Mutating an antibody Fv against Gp182

The site on Gp182 posed a problem of mixed chemistry. Its largely helical surface placed aliphatic and aromatic side chains beside charged ones, so an antibody had to cover nonpolar patches while leaving polar groups with a partner or access to water. All structures and binding outcomes here were predicted by computation, and none was measured in an assay.

Target sequence: MSSEETTGMKEIALTVLGHTNFNYSYHGSLDSYVISDPDSGKIILAVARERVLDIEKDIRARRYHFEL

Starting Fv: VH: EVKLQQSGAELVKPGASVKLSCTASGFTVTDHFIHWVKQRPGQGLEWIGRIIRYLNLLKYDPKFQGKATITVDMYSNIAYLRLTSLTSEDTAVYYCGRVLSDSGGNLWGAGTTVTVSS VL: DIELTQSPSSVPVTLGESVSISCRSSTSVPLYYGKSTLYWFLQRPGQSPQLLIYYASDRLSGVSDRFSGSGSGTDFTLRISRVEAGDFGVYYCLQRYGQLATFGSGTKLEIK

In silico complex, binder last:
């Protein structure tokens, strides 16, 4: 994952999961970004690359409009 | 009109299960965090958990693990709370909510009363 | 386990007076872009809870500026100026931690 891709996924993690201390990876066979637990390796969030723009748009809205 | 409509009161026996519904109107339920909150008679609020379906994220307070199951049906636009192995401790009002900063962003159901009695 | 302890548990108040209520967290409240993930709700008698304050000090749209939230770390305060009849009920703080949320013990604001 590029530095820009990692930064974007960390923003999603902070907004949705409450912190950024996760493993970040891209699974080419699934065309998806994956957030996983650094200790267990358990997948917490998987985002299809085609869905990332929609999620980033929603995250930007949350930064300007709070959602609990 | 944007609203959350909760199902009617439930009178149930100990050991049974109950499934409470929370119907969303005027918005797509899968696009938002939907919270469930418990309030026993004369007591404070307890957060049960939240779900956001489009991210496949679901989290429970540890105290409700194994007691509560939160789901969403995207076809019907309904969020559900299922409670199992009911005891008198489960007698409470249960609220569903979506909470935003915008005007009208305080969206709550009126609550569903569950009474567990022998 | 995170505990949010509110004080006082109940406070009688005369209309027009000001009151402060406290919320203390057992652990430091996490930050989201520098803002504490600490919230204040009001539950009026017989009603569902309603958010008033988010990020410790930001008022929800439509909430009167008579409500003022402050604090950081473990200690937070909600101040209500010139209390009106619609302000009576139970106030709850709520903290986010990771994907979890925890309500405080509650403070009942009642007419004196």
């Amino acid at each position: 994952m590029s530095s820009e891709e990692t930064t974007g996924m960390k923003e999603i993690a902070l907004t949705v999961l409450g912190h950024t201390n996760f493993n970040y990876s891209y699974h080419g066979s699934l065309d998806s970004y994956v957030i996983s637990d650094p200790d267990s390796g358990k997948i917490i969030l998987a985002v299809a690359r085609e869905r990332v723009l929609d999620i980033e748009k929603d995250i930007r809205a949350r930064r300007y409009h709070f959602e609990l | 009109e944007v609203k959350l409509q909760q199902s009617g009161a439930e009178l149930v026996k100990p050991g049974a299960s109950v499934k409470l519904s929370c119907t969303a109107s005027g918005f797509t339920v899968t696009d938002h965090f939907i919270h469930w909150v418990k309030q026993r008679p004369g007591q404070g609020l307890e957060w049960i958990g939240r779900i956001i379906r489009y991210l496949n994220l679901l989290k429970y307070d540890p105290k409700f693990q194994g007691k509560a199951t939160i789901t969403v049906d995207m076809y019907s636009n309904i969020a559900y709370l299922r409670l199992t192995s009911l005891t008198s401790e489960d007698t409470a009002v249960y609220y569903c909510g979506r909470v935003l900063s915008d005007s009208g962003g305080n969206l709550w159901g009126a609550g569903t009363t569950v009474t567990v009695s022998s | 386990d995170i505990e949010l302890t509110q004080s006082p548990s109940s406070v009688p108040v005369t209309l027009g007076e000001s009151v402060s209520i406290s919320c203390r967290s057992s652990t430091s409240v996490p930050l989201y872009y520098g803002k504490s993930t600490l919230y204040w709700f009001l539950q009026r008698p017989g009603q569902s809870p309603q958010l008033l304050i988010y990020y410790a000090s930001d008022r929800l749209s439509g909430v009167s500026d008579r409500f003022s939230g402050s604090g950081s770390g473990t200690d937070f305060t909600l101040r209500i100026s010139r209390v009106e009849a619609g302000d009576f009920g139970v106030y709850y703080c709520l903290q986010r931690y990771g994907q979890l949320a925890t309500f405080g013990s509650g403070t009942k604001l009642e007419i004196k």

Numbering ran sequentially along each chain, without an antibody numbering scheme. Heavy and light denote the antibody's chains. Each step was built on and compared with the current lead, initially the starting Fv.

Step 1. Heavy L100P/light Y32W replaced a CDR-H3 leucine that lay against target E67 and a CDR-L1 tyrosine that covered target L14 and T15, hydrogen-bonding to the latter. The predicted loss was large, and the pair was dropped. No reliable complex emerged. Proline restricts the backbone and tryptophan lacks tyrosine's hydroxyl, so either could have been responsible.

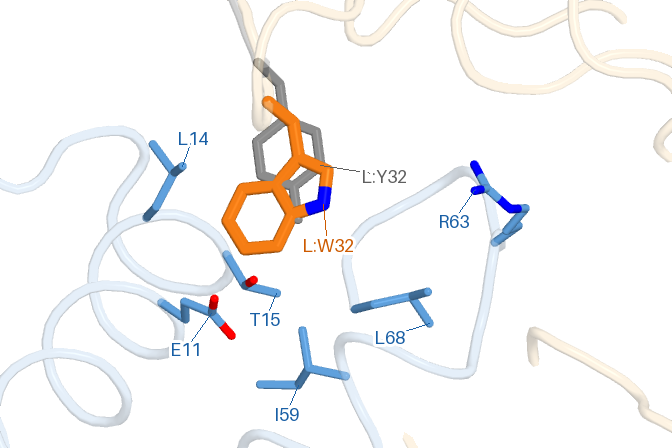
Light Y32W near target L14, T15 and R63, with the old side chain gray, the new one orange and target residues blue. Throughout, dashed lines are the polar contacts of just the one model drawn; the description keeps to bonds found in a majority of the models.

Step 2. In heavy V99T/light Y33G/light D58N, the valine had contacted target L68 and shared a backbone hydrogen bond with it, the tyrosine had touched target L14, and the aspartate had no steady contact. Predicted binding was greatly reduced, and the lead stood. The variant's placement was uncertain, but a hydroxyl beside one leucine and a missing ring beside another could both have weakened nonpolar contact.

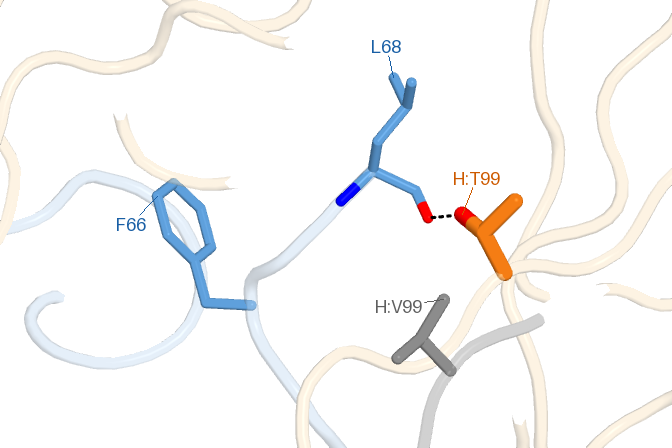
Heavy V99T beside target F66 and L68.

Step 3. Heavy L57H/light Y33Q altered the CDR-H2 leucine resting on target V16, L17 and L45, along with the tyrosine over target L14. A predicted loss followed, and neither mutation was kept. There was no dependable structure to inspect. Both replacements brought more polar groups to aliphatic surfaces, a plausible mismatch.

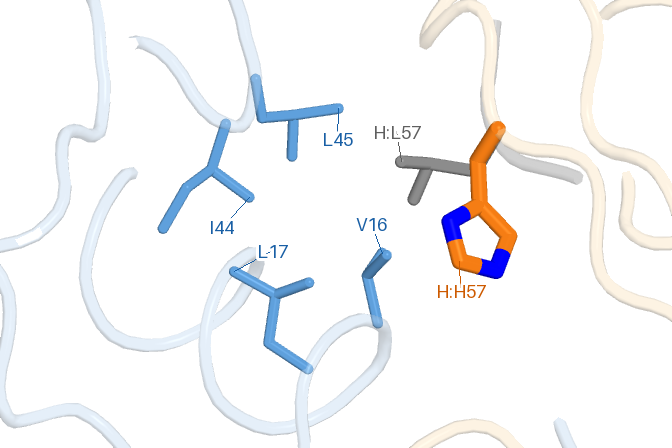
Heavy L57H with target V16, L17, I44 and L45.

Step 4. Heavy G104D/light Y39W changed a CDR-H3 glycine with no steady target contact and a CDR-L1 tyrosine lying against target F66 and L68. Predicted binding was improved, and this became the current lead. Light W39 kept both partners, heavy D104 stayed clear of the target, and heavy F33 gained contact with target V16. The larger ring may have covered the hydrophobic pair better, though an indirect effect of the aspartate was also possible.

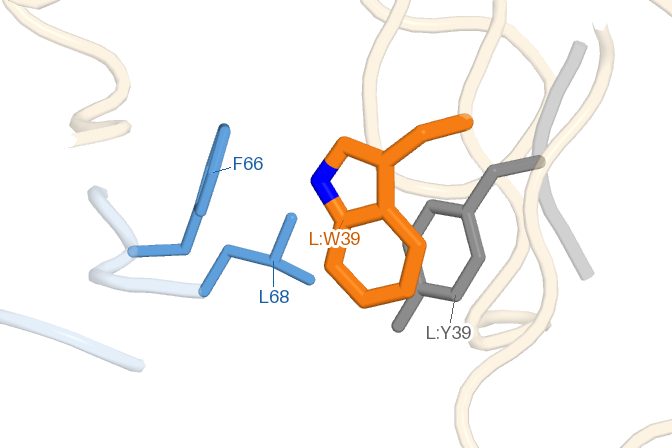
Light Y39W next to target F66 and L68.

Step 5. Light Y32W/Y33G replaced neighboring tyrosines that now both touched target L14 and R63. Light Y32 also hydrogen-bonded to target T15, and light Y33 to target R63. The pair was discarded after a large predicted loss. No trustworthy binding mode was found, perhaps because both hydroxyls and one whole ring had gone at once.

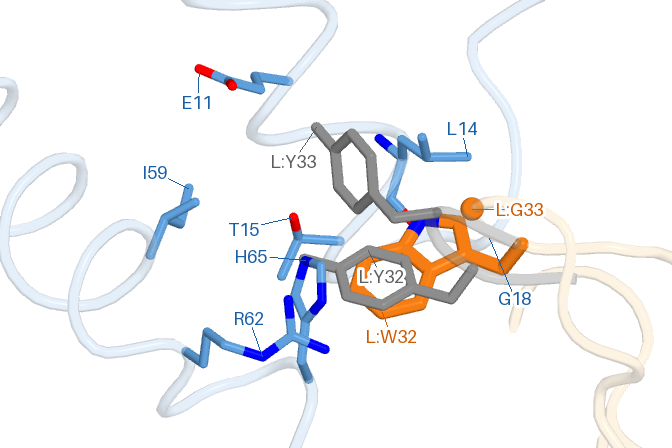
Light Y32W/Y33G near target E11, L14 and T15.

Step 6. Heavy Y54D, made alone, exchanged a CDR-H2 ring resting on target I55 for a short acid. Predicted binding fell sharply, so the tyrosine stayed. The aspartate formed a salt bridge with target R51 but gave up target I55. Elsewhere, light Y55 reached target H65 and light Y33 lost its packing against target R63. The ion pair apparently could not repay the lost nonpolar contact, as often happens when charges must shed water to meet.

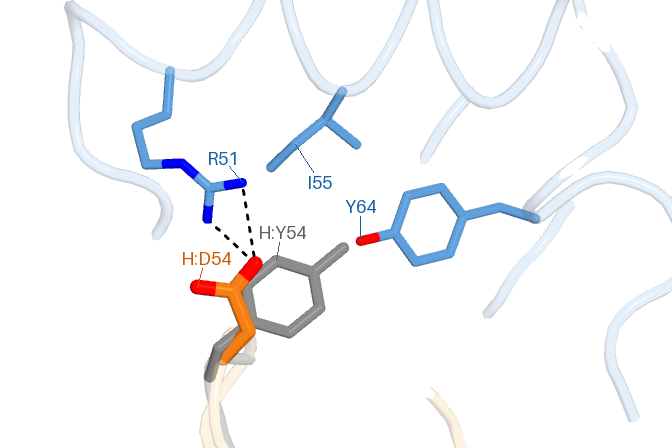
Heavy Y54D among target R51, I55 and Y64.

Step 7. Heavy D31E/heavy F33I/light Y32L changed an aspartate without steady contacts, a CDR-H1 phenylalanine touching target V16 and E67, and the tyrosine spanning target L14, T15 and R63. Predicted binding was reduced, and the lead was retained. Heavy E31 approached the like-charged target D58. Heavy I33 held target E67, including a backbone hydrogen bond, while light L32 kept only target L14. Heavy I52 took over target V16 and light Y33 bonded to target T15, but these substitutes probably failed to offset the repulsion or the missing rings.

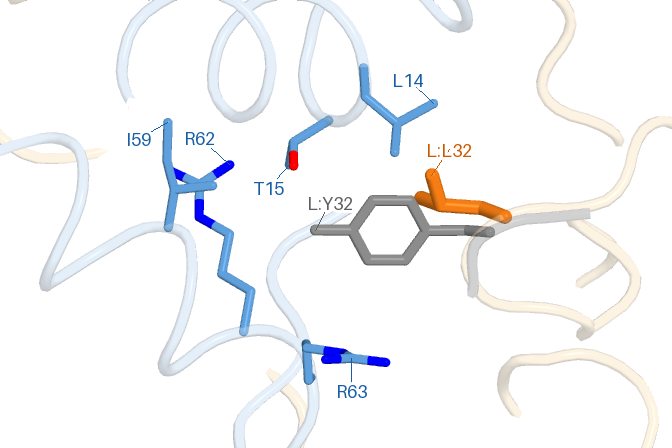
Light Y32L with target L14, T15 and R63.

Step 8. Heavy I52L moved the side-chain branch of a CDR-H2 residue that had no steady target contact. It gave a predicted gain and was carried into the current lead. The leucine met target F66, and light Y33 reached target E11. Meanwhile light Y54 left target F66, and heavy F33 ceased to lie against target E67. Branching farther from the backbone may have suited the target's ring, although the interface had also rearranged more widely.

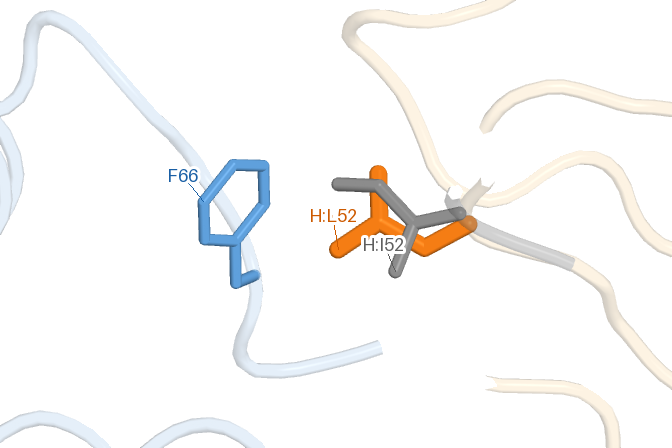
Heavy I52L beside target F66.

Step 9. Heavy H35L/heavy Y54W/light Y55K involved three residues with polar groups. The histidine touched target L68 and hydrogen-bonded to its backbone, heavy Y54 now contacted target R51, I55, Y64 and F66, and light Y55 hydrogen-bonded to target E67. The outcome was a large predicted loss, leaving the lead in place. The complex could not be modelled reliably. Leucine could not have supplied the histidine's hydrogen bond, but the other mutations may have mattered as much.

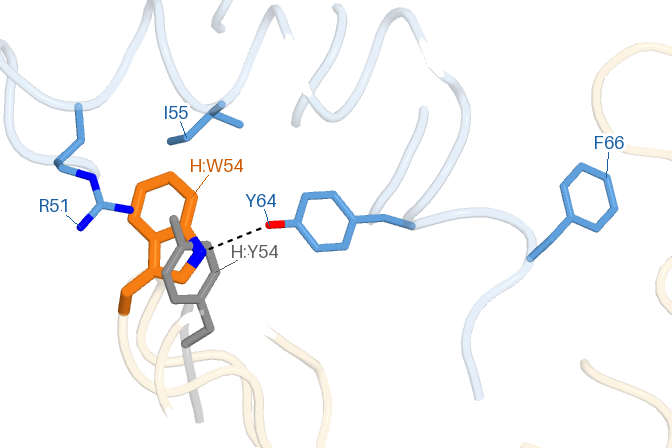
Heavy Y54W amid target R51, I55, Y64 and F66.

Step 10. Heavy F33Y added a hydroxyl to the ring now nestled among target V16, F66 and L68. Predicted binding was reduced, and phenylalanine was retained. The tyrosine hydrogen-bonded to the backbone of target V16, touched target E67 and bonded to it through its own backbone. Its former packing was gone, as was that of light Y33 against target E11. Satisfying the hydroxyl seemed to have cost the ring its hydrophobic seat.

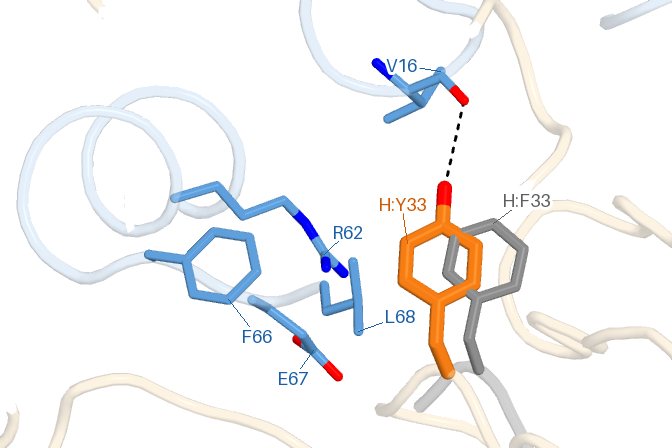
Heavy F33Y with target V16, F66, E67 and L68.

Step 11. Heavy F33V/heavy Y54H/light R96T shrank both heavy-chain rings around target F66. It also shortened a CDR-L3 arginine that touched target E67 and L68 and hydrogen-bonded to the backbones of target T15 and E67. Predicted binding dropped steeply, and none was adopted. The docking was too uncertain to read, but threonine probably could not span the arginine's partners, and the smaller heavy-chain residues offered less nonpolar surface.

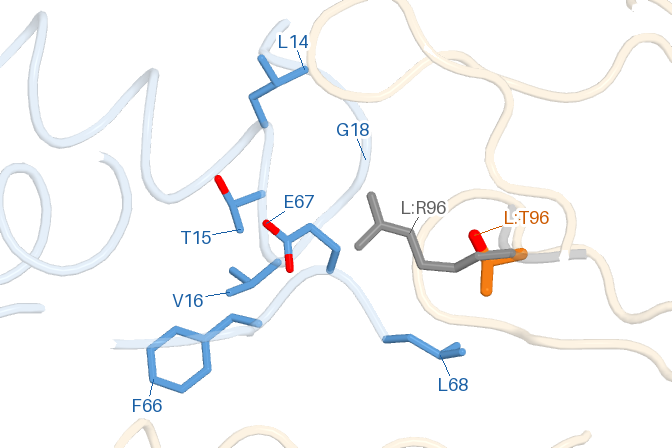
Light R96T, overlaid on the earlier design's pose, near target T15, E67 and L68.

Step 12. Heavy L57E/heavy L100F/light Y33V replaced the leucine on target V16 and L45, the leucine now on target H65, and the tyrosine that touched target L14 and hydrogen-bonded to target E11. A large predicted loss ruled the set out. Heavy E57 stayed against its aliphatic partners, likely a costly place for a charge. Heavy F100 met target Y64 and E67, and heavy Y54 reached target D58. However, light V33 only grazed target L14 and light Y32 lost target T15, suggesting that CDR-L1 had loosened.

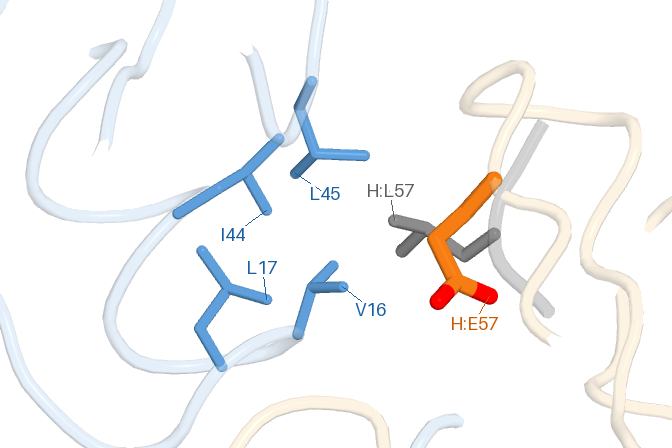
Heavy L57E facing target V16, L17, I44 and L45.

Step 13. Heavy F33L/light Q99L put leucines in place of the ring among target V16, F66 and L68 and a CDR-L3 glutamine against target L17. Predicted binding was much reduced, and both were set aside. Light L99 kept its partner, and light Y55 gained packing against target E67. Heavy L33 no longer reached target V16, and heavy R50 lost its hydrogen bond to that residue's backbone. A weaker hold there may explain the result, though neither mutation was tested alone.

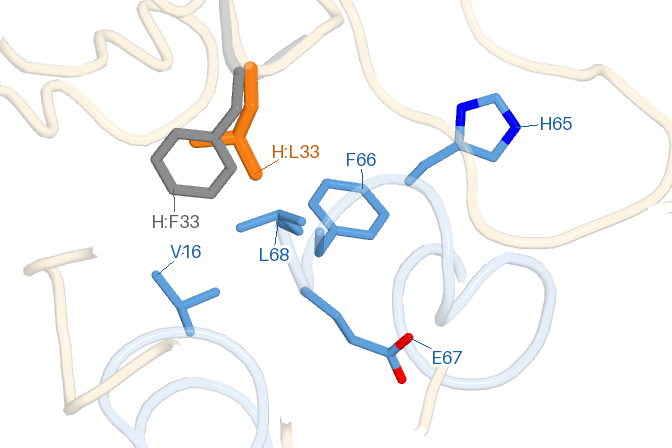
Heavy F33L near target V16, F66 and L68.

Step 14. Light G98A added a methyl group where CDR-L3 brushed target V16, L17 and G18. This single mutation caused a large predicted loss, so glycine remained. The alanine made only faint contact with target L17, G18 and H19, which did not explain the effect. The loop may have needed a backbone conformation that glycine adopts more readily.

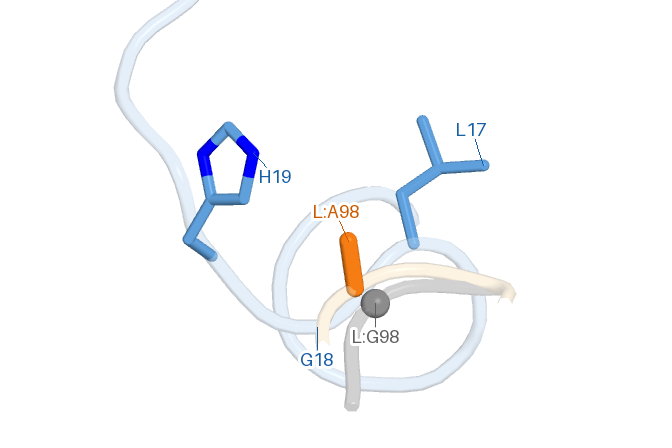
Light G98A beside target L17, G18 and H19.

Step 15. Heavy L52E/heavy L57M/light Y33L altered the residues contacting, respectively, target F66, target V16 and L45, and target E11 and L14. The predicted loss was again large, and the lead stood. No credible arrangement was obtained. A carboxylate beside target F66 and removal of the hydroxyl that bonded to target E11 were both plausible causes.

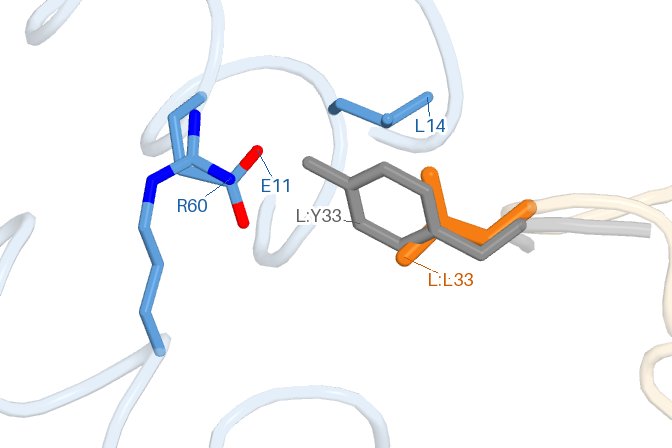
Light Y33L, overlaid on the earlier design's pose, with target E11, L14 and R60.

Step 16. Heavy I34M/heavy L100R/light A101S changed an isoleucine with no steady target contact, the leucine against target H65, and an alanine at the fringe of target L68. Predicted binding was improved, and all three entered the current lead. Heavy M34 stayed off the target, heavy R100 skimmed target Y64 and H65, and light S101 remained marginal. The new bonds arose elsewhere: heavy D31 formed a salt bridge with target R62, and both its backbone and heavy H32 hydrogen-bonded to target H65. Heavy Y54 left target I55, and light Y33 lost packing against target E11. The gain probably came from CDR-H1 settling differently, with no single mutation identifiable as the cause.

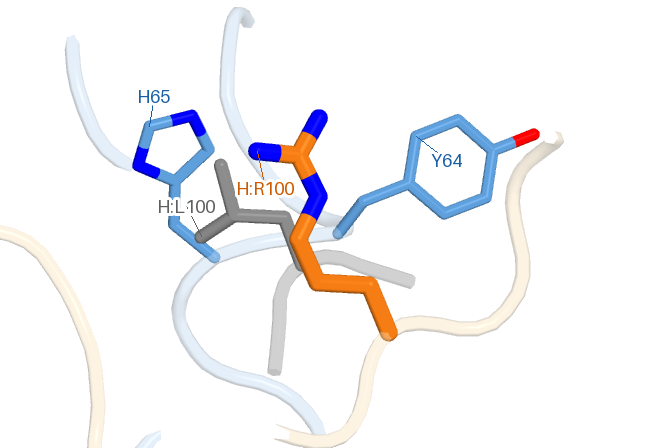
Heavy L100R near target Y64 and H65.

The best design overall came from step 16 and carried heavy I34M/I52L/L100R/G104D with light Y39W/A101S. Its interface was modelled with confidence, and its predicted binding was greatly improved over the start.

Final Fv: VH: EVKLQQSGAELVKPGASVKLSCTASGFTVTDHFMHWVKQRPGQGLEWIGRILRYLNLLKYDPKFQGKATITVDMYSNIAYLRLTSLTSEDTAVYYCGRVRSDSDGNLWGAGTTVTVSS VL: DIELTQSPSSVPVTLGESVSISCRSSTSVPLYYGKSTLWWFLQRPGQSPQLLIYYASDRLSGVSDRFSGSGSGTDFTLRISRVEAGDFGVYYCLQRYGQLSTFGSGTKLEIK

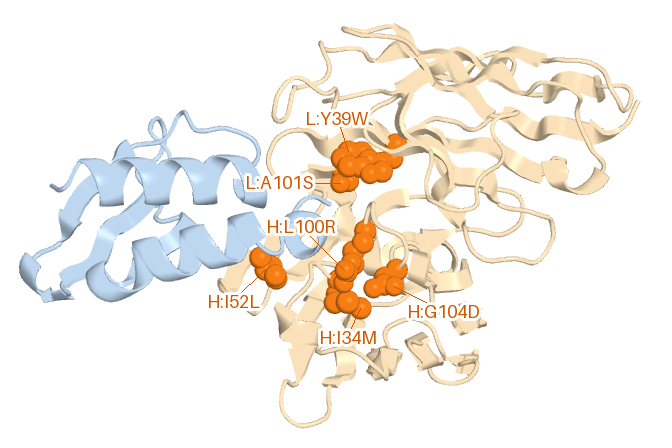
The final complex, with the target pale blue, the antibody pale orange and side chains differing from the start as orange spheres.

Taken together, the predictions favored a hydrophobic center around target V16, F66 and L68. It was best served by phenylalanine at heavy 33, leucine at heavy 52 and tyrosine at heavy 54, each supported by a single-mutation comparison. Light W39 and heavy V99 covered target L68, and heavy L55 and L57 supplied aliphatic contact around target V16. Glycine was preferred to alanine at light 98.

The favored polar contacts included heavy H35, heavy R50 and light R96 bonding to the target backbone, and heavy D31 pairing with target R62. Tyrosines at light 32, 33 and 55 offered hydrogen bonds to target T15, E11 and E67, respectively. Support for these residues was less direct, coming from modelled contacts or combined mutations.

The predictions argued against placing acids on nonpolar patches or near target D58, shrinking the contacting aromatic rings, and trading hydrophobic packing for a new hydrogen bond or salt bridge. They favored keeping the established rings and polar anchors while adjusting the shape of their neighbors.